Mutating a minibinder against the bacterial regulatory protein RecX

The target, RecX: MNDREYALRKARLMAEKGWGNFPIRLALMDLKIPEGLVDDALNRVSKEFGEEERITMLLEKRKGLEREKMIRFLTGRGFAFEKIFEILGGVDS

The starting binder, 92 residues long: MPITPAQRARILRVLDALEAAPDDAPVSSEAAQLLIHYVYPQIGEKGDEDKVPEADWDAMERAARLVAKGRTVTVRDMKTAIRLARRYVDAE

Here is the predicted structure of the unmutated complex.
């Protein structure tokens, strides 16, 4: 399995498990995969199963969790802050 | 889950820079994300959820919301995340 195929497989597995793009990028970088291939894998996975869709999946799995605790959970999963707050709240700043 | 040596090194470099910077110095979106995305799972893994004051949760969420809006985040905004990240990374 070449680096391109490995990066894509790893990114897909992490996305399916409900990880955001930031920790996926870090994991691929730690595997010494070239930056261009990391970018390619993340772009493809984002088109297949975007962070908004991953957040929605996690919301369905954790329906009983309070919004504030869900935000904390999703933050720990490394989703982009703008997507978390766009989906869950309604925010004052 | 323990972080890798490479991840630890990234966190330490960011902490060293931010701890040396003045309160009004800007913090990059990447640095803010690195520290906040590191601290939140550490709180859970260490069982510290009830030990973190609500003011500390609020401060970190406020910084995250600034990042989300594309606004300038300063060292002052990041004080809680910097303090907690240092505590957790030193305990590794």

All structures and outcomes here are a model's predictions, and none comes from an experiment.

The site on RecX includes a hydrophobic patch at Phe22 and Leu26, bordered by Asp30, and a stretch running from Arg72 through Thr75 and Gly76 to Phe81 and Phe85. The binder's N-terminal loop and helix 1 meet target Asp30, helix 2 spans the middle of the site, and helix 3 lies against target Arg72, Phe81 and Phe85. Each step mutates the incumbent, the best binder so far, and is judged against it.

Q: Step 1. Suppose His37→Asn/Tyr40→Gln is introduced into the binder. What happens to its binding?

A: It probably weakens greatly. In helix 2, His37 touches target Phe22, Gly78 and Phe81 and hydrogen-bonds to the Thr75 backbone, while binder Tyr40 rests on target Arg72 and Thr75. The variant cannot be placed reliably, perhaps because amides cover less surface than rings.

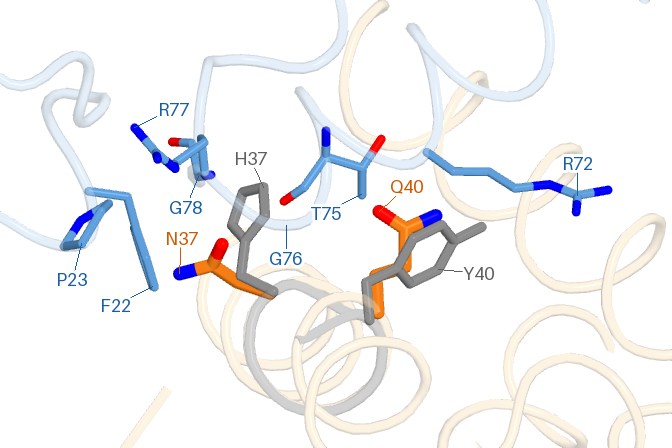
His37→Asn/Tyr40→Gln laid onto the incumbent's pose near target Phe22, Arg72 and Thr75, with old side chains gray, new ones orange and target residues blue. Each close-up shows one of several predicted models, with close polar atoms joined by dashes; the text counts only contacts that most of the models share.

Q: Step 2. Assume Glu54→Asp/Ala64→Gly is introduced. Is binding predicted to drop?

A: Yes, steeply. In helix 3, Glu54 forms a salt bridge with target Arg72, and Ala64 nestles against target Phe81 and Phe85. Shortening both may strain the bridge and loosen the packing, though the variant's position is too uncertain to tell.

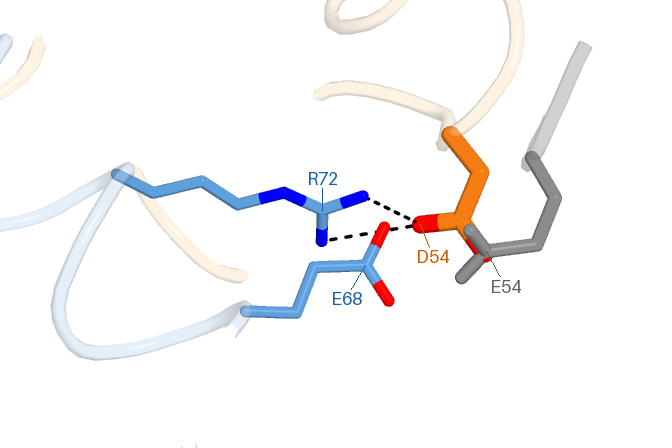
Glu54→Asp beside target Glu68 and Arg72.

Q: Step 3. Does Tyr40→Ile/Arg65→Tyr hurt binding?

A: Yes, the predicted harm is large. The mutations remove the ring lying on target Arg72 and Thr75 and replace the flexible helix 3 arginine on target Phe85 with a rigid aromatic. No dependable complex emerges, and either change could be responsible.

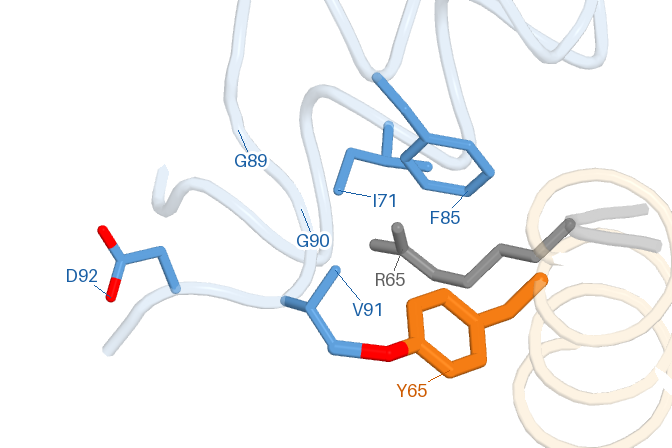
Arg65→Tyr near target Ile71, Phe85 and Gly89.

Q: Step 4. Suppose the binder carries Thr4→Arg/His37→Asp. What happens to binding?

A: It likely becomes far weaker. Thr4, in the N-terminal loop, hydrogen-bonds to target Asp30. Arginine could in principle pair with that acid, but no clear binding arrangement appears. Burying binder Asp37 between target Phe22 and Phe81 would plausibly be costly.

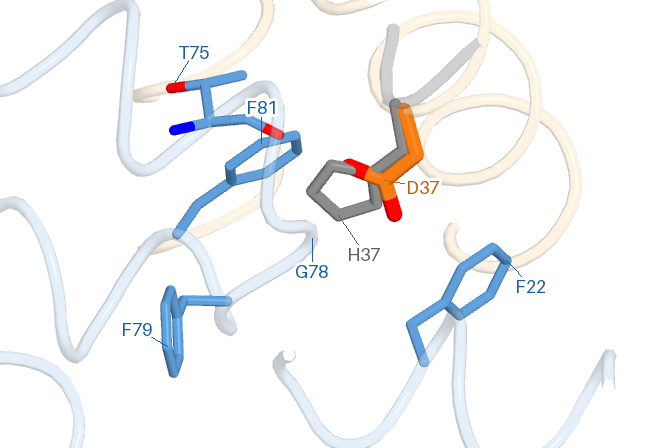
His37→Asp laid onto the incumbent's pose, with target Phe22, Thr75 and Phe81.

Q: Step 5. Assume Glu61→Pro/Arg65→Gln is introduced. Is binding predicted to drop?

A: Yes, sharply. Both original helix 3 side chains lean on target Phe85, and the variant has no trustworthy placement. Proline lacks the backbone NH that a helix relies on, so distortion is a reasonable suspect, although it is not tested alone.

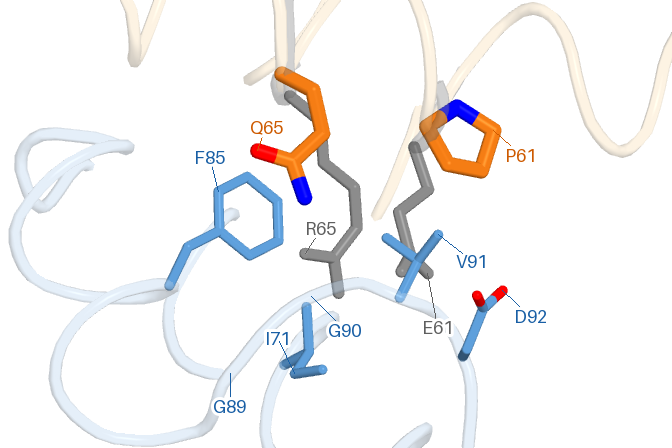
Glu61→Pro/Arg65→Gln near target Ile71 and Phe85.

Q: Step 6. Does Ile36→Val hurt binding?

A: Yes, severely, according to the prediction. Ile36 reaches from helix 2 to target Phe81. Valine is only one carbon smaller, yet the binder no longer settles convincingly on RecX, suggesting that this contact needs the longer side chain.

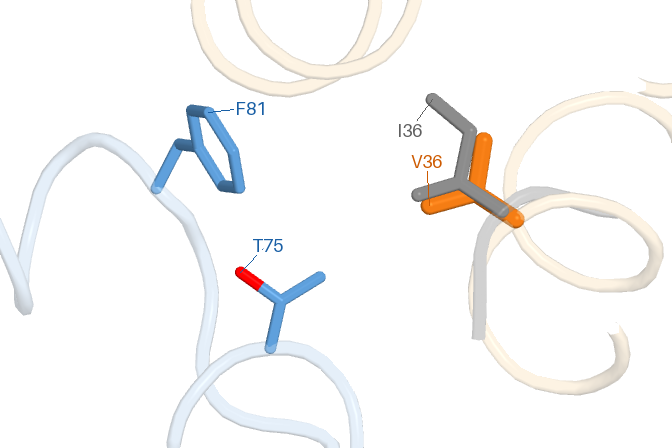
Ile36→Val beside target Thr75 and Phe81.

Q: Step 7. Suppose Gln42→Arg/Lys69→Ser/Leu84→Ile is introduced. How does binding respond?

A: It probably weakens a great deal. Lys69 in helix 3 touches target Ser93, a contact serine does not keep. Binder positions 42 (helix 2) and 84 (helix 4) have no lasting target contact before or after. Binder Arg10 and Glu61 also lose their packing on target Leu26 and Phe85, respectively, hinting at a wider shift.

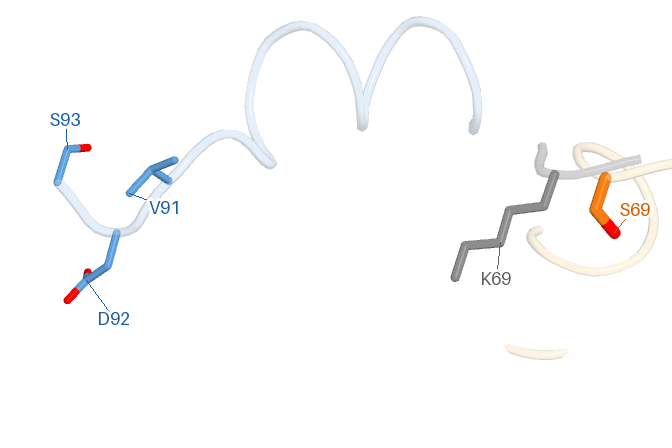
Lys69→Ser near target Val91, Asp92 and Ser93.

Q: Step 8. With Thr4→Ser/Tyr40→Ala/Ala64→Gly, is binding predicted to drop?

A: Yes, by a wide margin. These mutations trim side chains facing target Asp30, Arg72 and Thr75, and Phe81 and Phe85. Thinning these regions together may leave too little support, but the complex is too uncertain to assign blame.

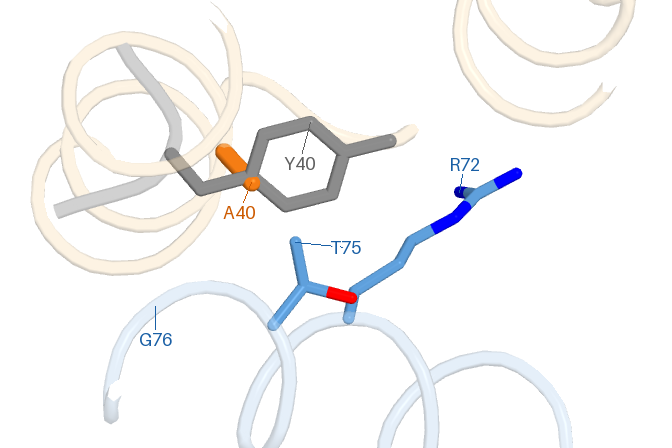
Tyr40→Ala beside target Arg72, Thr75 and Gly76.

Q: Step 9. Does Gln7→Thr/Glu92→Leu hurt binding?

A: No, it is predicted to help, and the variant becomes the incumbent. Thr7 in helix 1 keeps glutamine's hydrogen bond to target Asp30, while the binder's terminal residue 92 makes no stable contact in either form. Binder Met1 now settles on target Phe22, Pro23 and Leu26. That hydrophobic cover may explain the gain, though neither mutation can be credited separately.

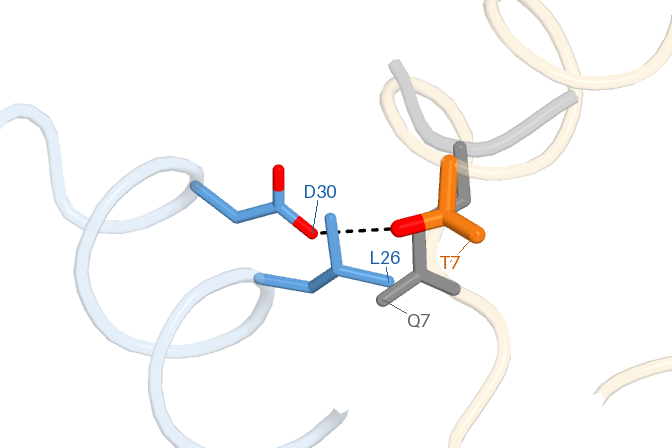
Gln7→Thr beside target Leu26 and Asp30.

Q: Step 10. Suppose Ala6→Ile/Leu34→Phe is added. What happens to binding?

A: It likely falls a long way. Ala6 in helix 1 sits against target Asp30, and Leu34 in helix 2 against target Phe22. Larger residues may crowd these spots, although there is no reliable structure to confirm it.

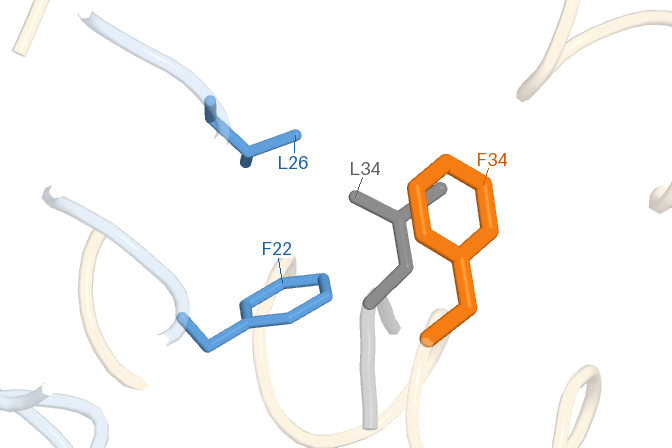
Leu34→Phe beside target Phe22 and Leu26.

Q: Step 11. Assume Arg10→Leu/Glu61→Asp is introduced. Is binding predicted to drop?

A: Yes, it is. Arg10 in helix 1 lies on target Leu26 and forms a salt bridge with Asp30, and leucine does neither. Binder Asp61 only grazes target Ile71 and Phe85, where glutamate rested on Phe85. Binder Met1 also loses target Phe22, so both ends of the interface appear to loosen.

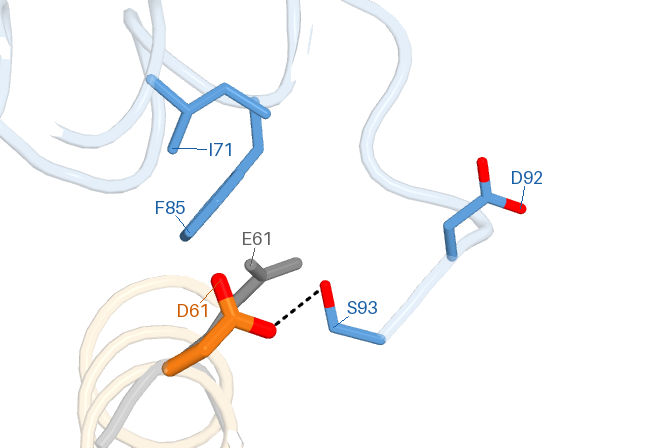
Glu61→Asp near target Ile71 and Phe85.

Q: Step 12. Does Met1→His/Arg65→Met/Val67→Leu hurt binding?

A: Yes, predicted binding suffers badly. Binder Met1 covers target Phe22, Pro23 and Leu26 and shares a backbone hydrogen bond with Gly76. Histidine merely brushes target Trp19, which binder Pro2 no longer contacts. In helix 3, Met65 keeps target Phe85 but loses arginine's hydrogen bond to the Gly89 backbone, and Leu67 retains target Phe81. The dislodged N-terminus seems the likeliest cause.

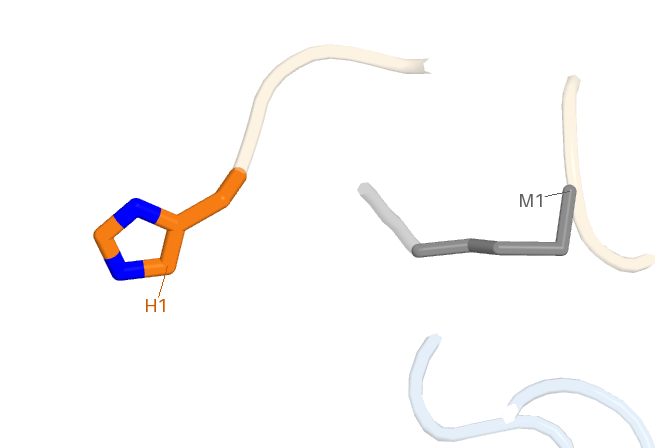
Met1→His, with the old binder laid onto the new pose and no target residue close enough to draw.

Q: Step 13. Suppose Leu34→Trp/His37→Trp/Arg65→Ser is introduced. What becomes of binding?

A: It probably weakens drastically. The tryptophans replace helix 2 residues already fitted against target Phe22 and may overfill that space, while serine may be too short to reach target Phe85 and Gly89. The variant's own contacts cannot be established.

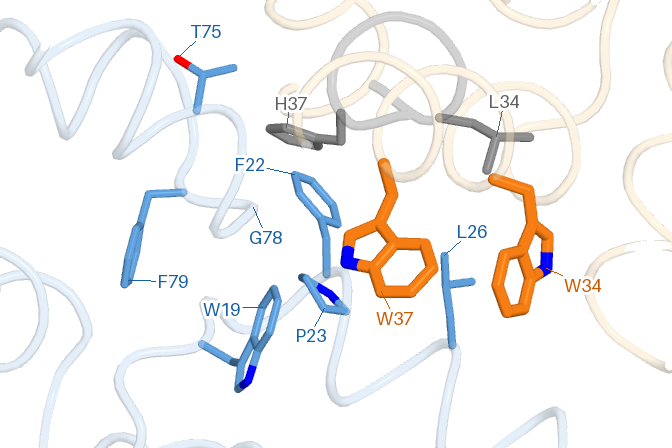
Leu34→Trp/His37→Trp near target Trp19, Phe22, Leu26 and Thr75.

Q: Step 14. Assume Tyr38→Phe is introduced. Is binding predicted to drop?

A: No, it is predicted to rise, and Phe38 joins the incumbent. Neither ring at this helix 2 position steadily touches RecX, so the contacts do not explain the gain. Removing the hydroxyl might suit the binder's internal packing.

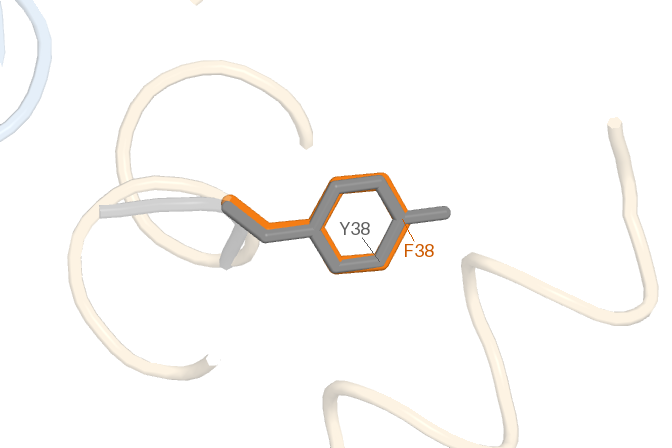
Tyr38→Phe, with no target residue close enough to draw.

Q: Step 15. Does Tyr40→Ala alone hurt binding?

A: Yes, it lowers predicted binding. Alanine still touches target Thr75 but no longer reaches Arg72. An aromatic ring is a good partner for an arginine side chain, and here nothing seems to make up for its loss.

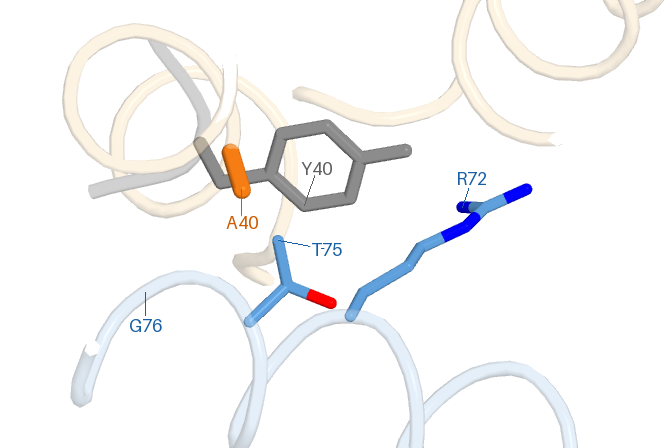
Tyr40→Ala with target Arg72, Thr75 and Gly76.

Q: Step 16. Suppose Arg10→Ile/Tyr40→Lys/Arg65→Glu is introduced. What happens to binding?

A: It likely becomes much weaker. Isoleucine cannot keep the salt bridge to target Asp30, lysine would bring positive charge beside target Arg72, and glutamate replaces the arginine on target Phe85. Without a credible complex, these remain possible causes only.

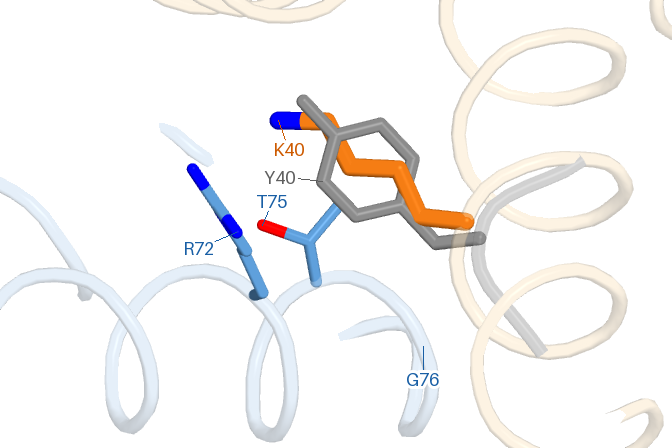
Tyr40→Lys laid onto the incumbent's pose, near target Arg72, Thr75 and Gly76.

Q: Step 17. Assume Tyr40→Ala/Pro41→Gly/Ala64→Gly is introduced. Is binding predicted to drop?

A: No, it is predicted to rise, and all three mutations enter the incumbent. Binder Ala40 again keeps target Thr75 and loses Arg72. Gly41 only skims target Gly76, and Gly64 target Phe81 and Phe85, where their predecessors packed. Meanwhile binder Glu30 gains contact with target Phe22.

Since Ala40 alone loses in step 15, one or both glycines appear to compensate, perhaps by letting helix 2 reseat. Gly64 also occurs in the losing steps 2 and 8, which points toward the removal of Pro41, but those variants differ in other ways too.

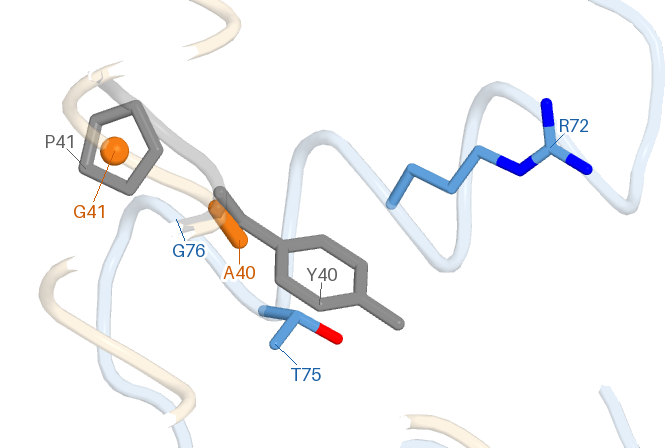
Tyr40→Ala/Pro41→Gly beside target Arg72, Thr75 and Gly76.

Q: Step 18. Does Ile36→Met/Ala68→Met hurt binding?

A: Yes, binding is expected to weaken. Binder Met36 still meets target Phe81, and Met68 in helix 3 keeps alanine's contacts with target Phe81, Glu82 and Phe85. However, binder Gln33 loses target Phe81, so the longer side chains may disturb the fit around that ring.

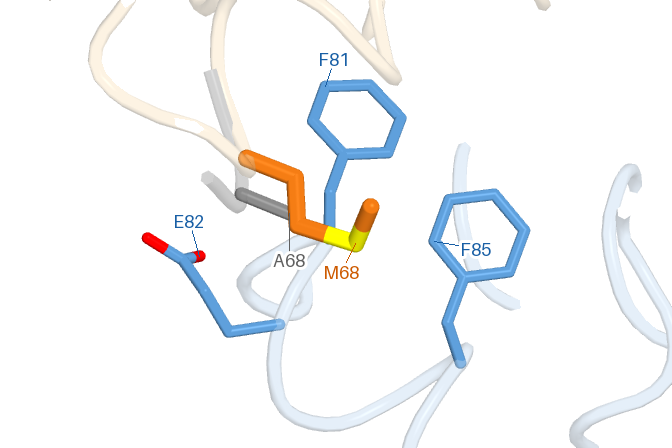
Ala68→Met beside target Phe81, Glu82 and Phe85.

Q: Step 19. Suppose Ile36→Leu is introduced. What happens to binding?

A: Probably little changes, and the incumbent stays. Leucine preserves the contact with target Phe81, although binder Glu30 loses target Phe22. Together with valine's result in an earlier background, this suggests that size matters more than branching here.

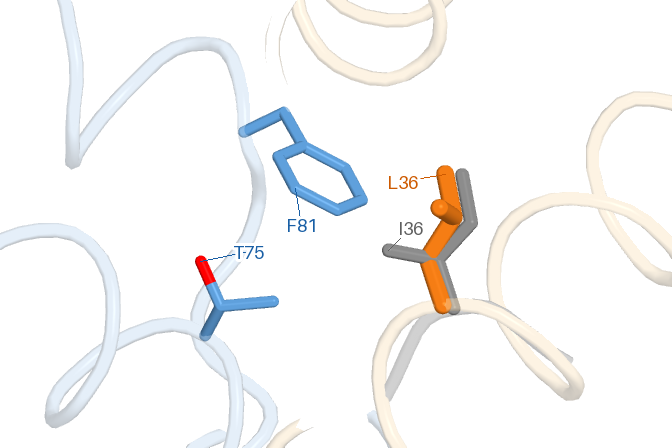
Ile36→Leu beside target Thr75 and Phe81.

The best design comes from step 17 and carries Gln7→Thr/Tyr38→Phe/Tyr40→Ala/Pro41→Gly/Ala64→Gly/Glu92→Leu. Its predicted binding is far better than the starting binder's, and its interface is modelled with confidence.

Its sequence: MPITPATRARILRVLDALEAAPDDAPVSSEAAQLLIHFVAGQIGEKGDEDKVPEADWDAMERAGRLVAKGRTVTVRDMKTAIRLARRYVDAL

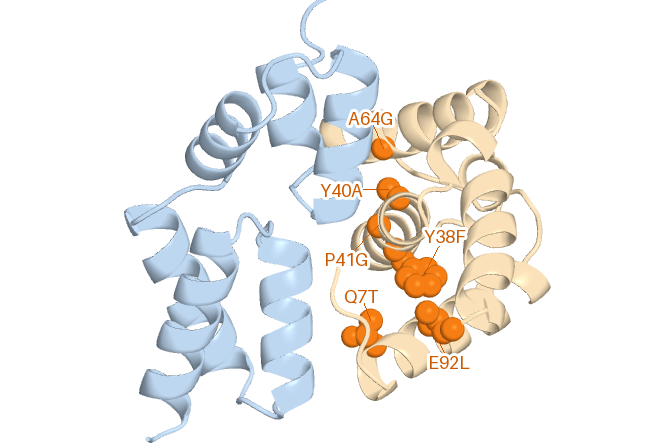
The whole final complex, with the target pale blue, the binder pale orange and side chains that differ from the start as orange spheres.

The predictions favor hydrophobic cover for target Phe22, Pro23 and Leu26 from binder Met1, with Leu34 also on target Phe22. For target Asp30 they favor polar partners: hydrogen bonds from binder Thr4 and Thr7 and a salt bridge from Arg10. In the middle, binder His37 supplies a ring that both packs and hydrogen-bonds, and position 36 does best with isoleucine or leucine against target Phe81. On helix 3, Glu54 and Trp57 hold target Arg72, the long Glu61 and Arg65 lie on target Phe85, and the compact Val67 and Ala68 meet target Phe81. Binder Phe38 is favored, as are small residues at 40, 41 and 64 when introduced together.

The predictions disfavor valine at binder position 36 and alanine at 40 on its own. Less certainly, because the mutations come in groups, they argue against replacing Met1, Arg10 or His37, adding bulk at 6, 34 or 68, and putting proline within helix 3.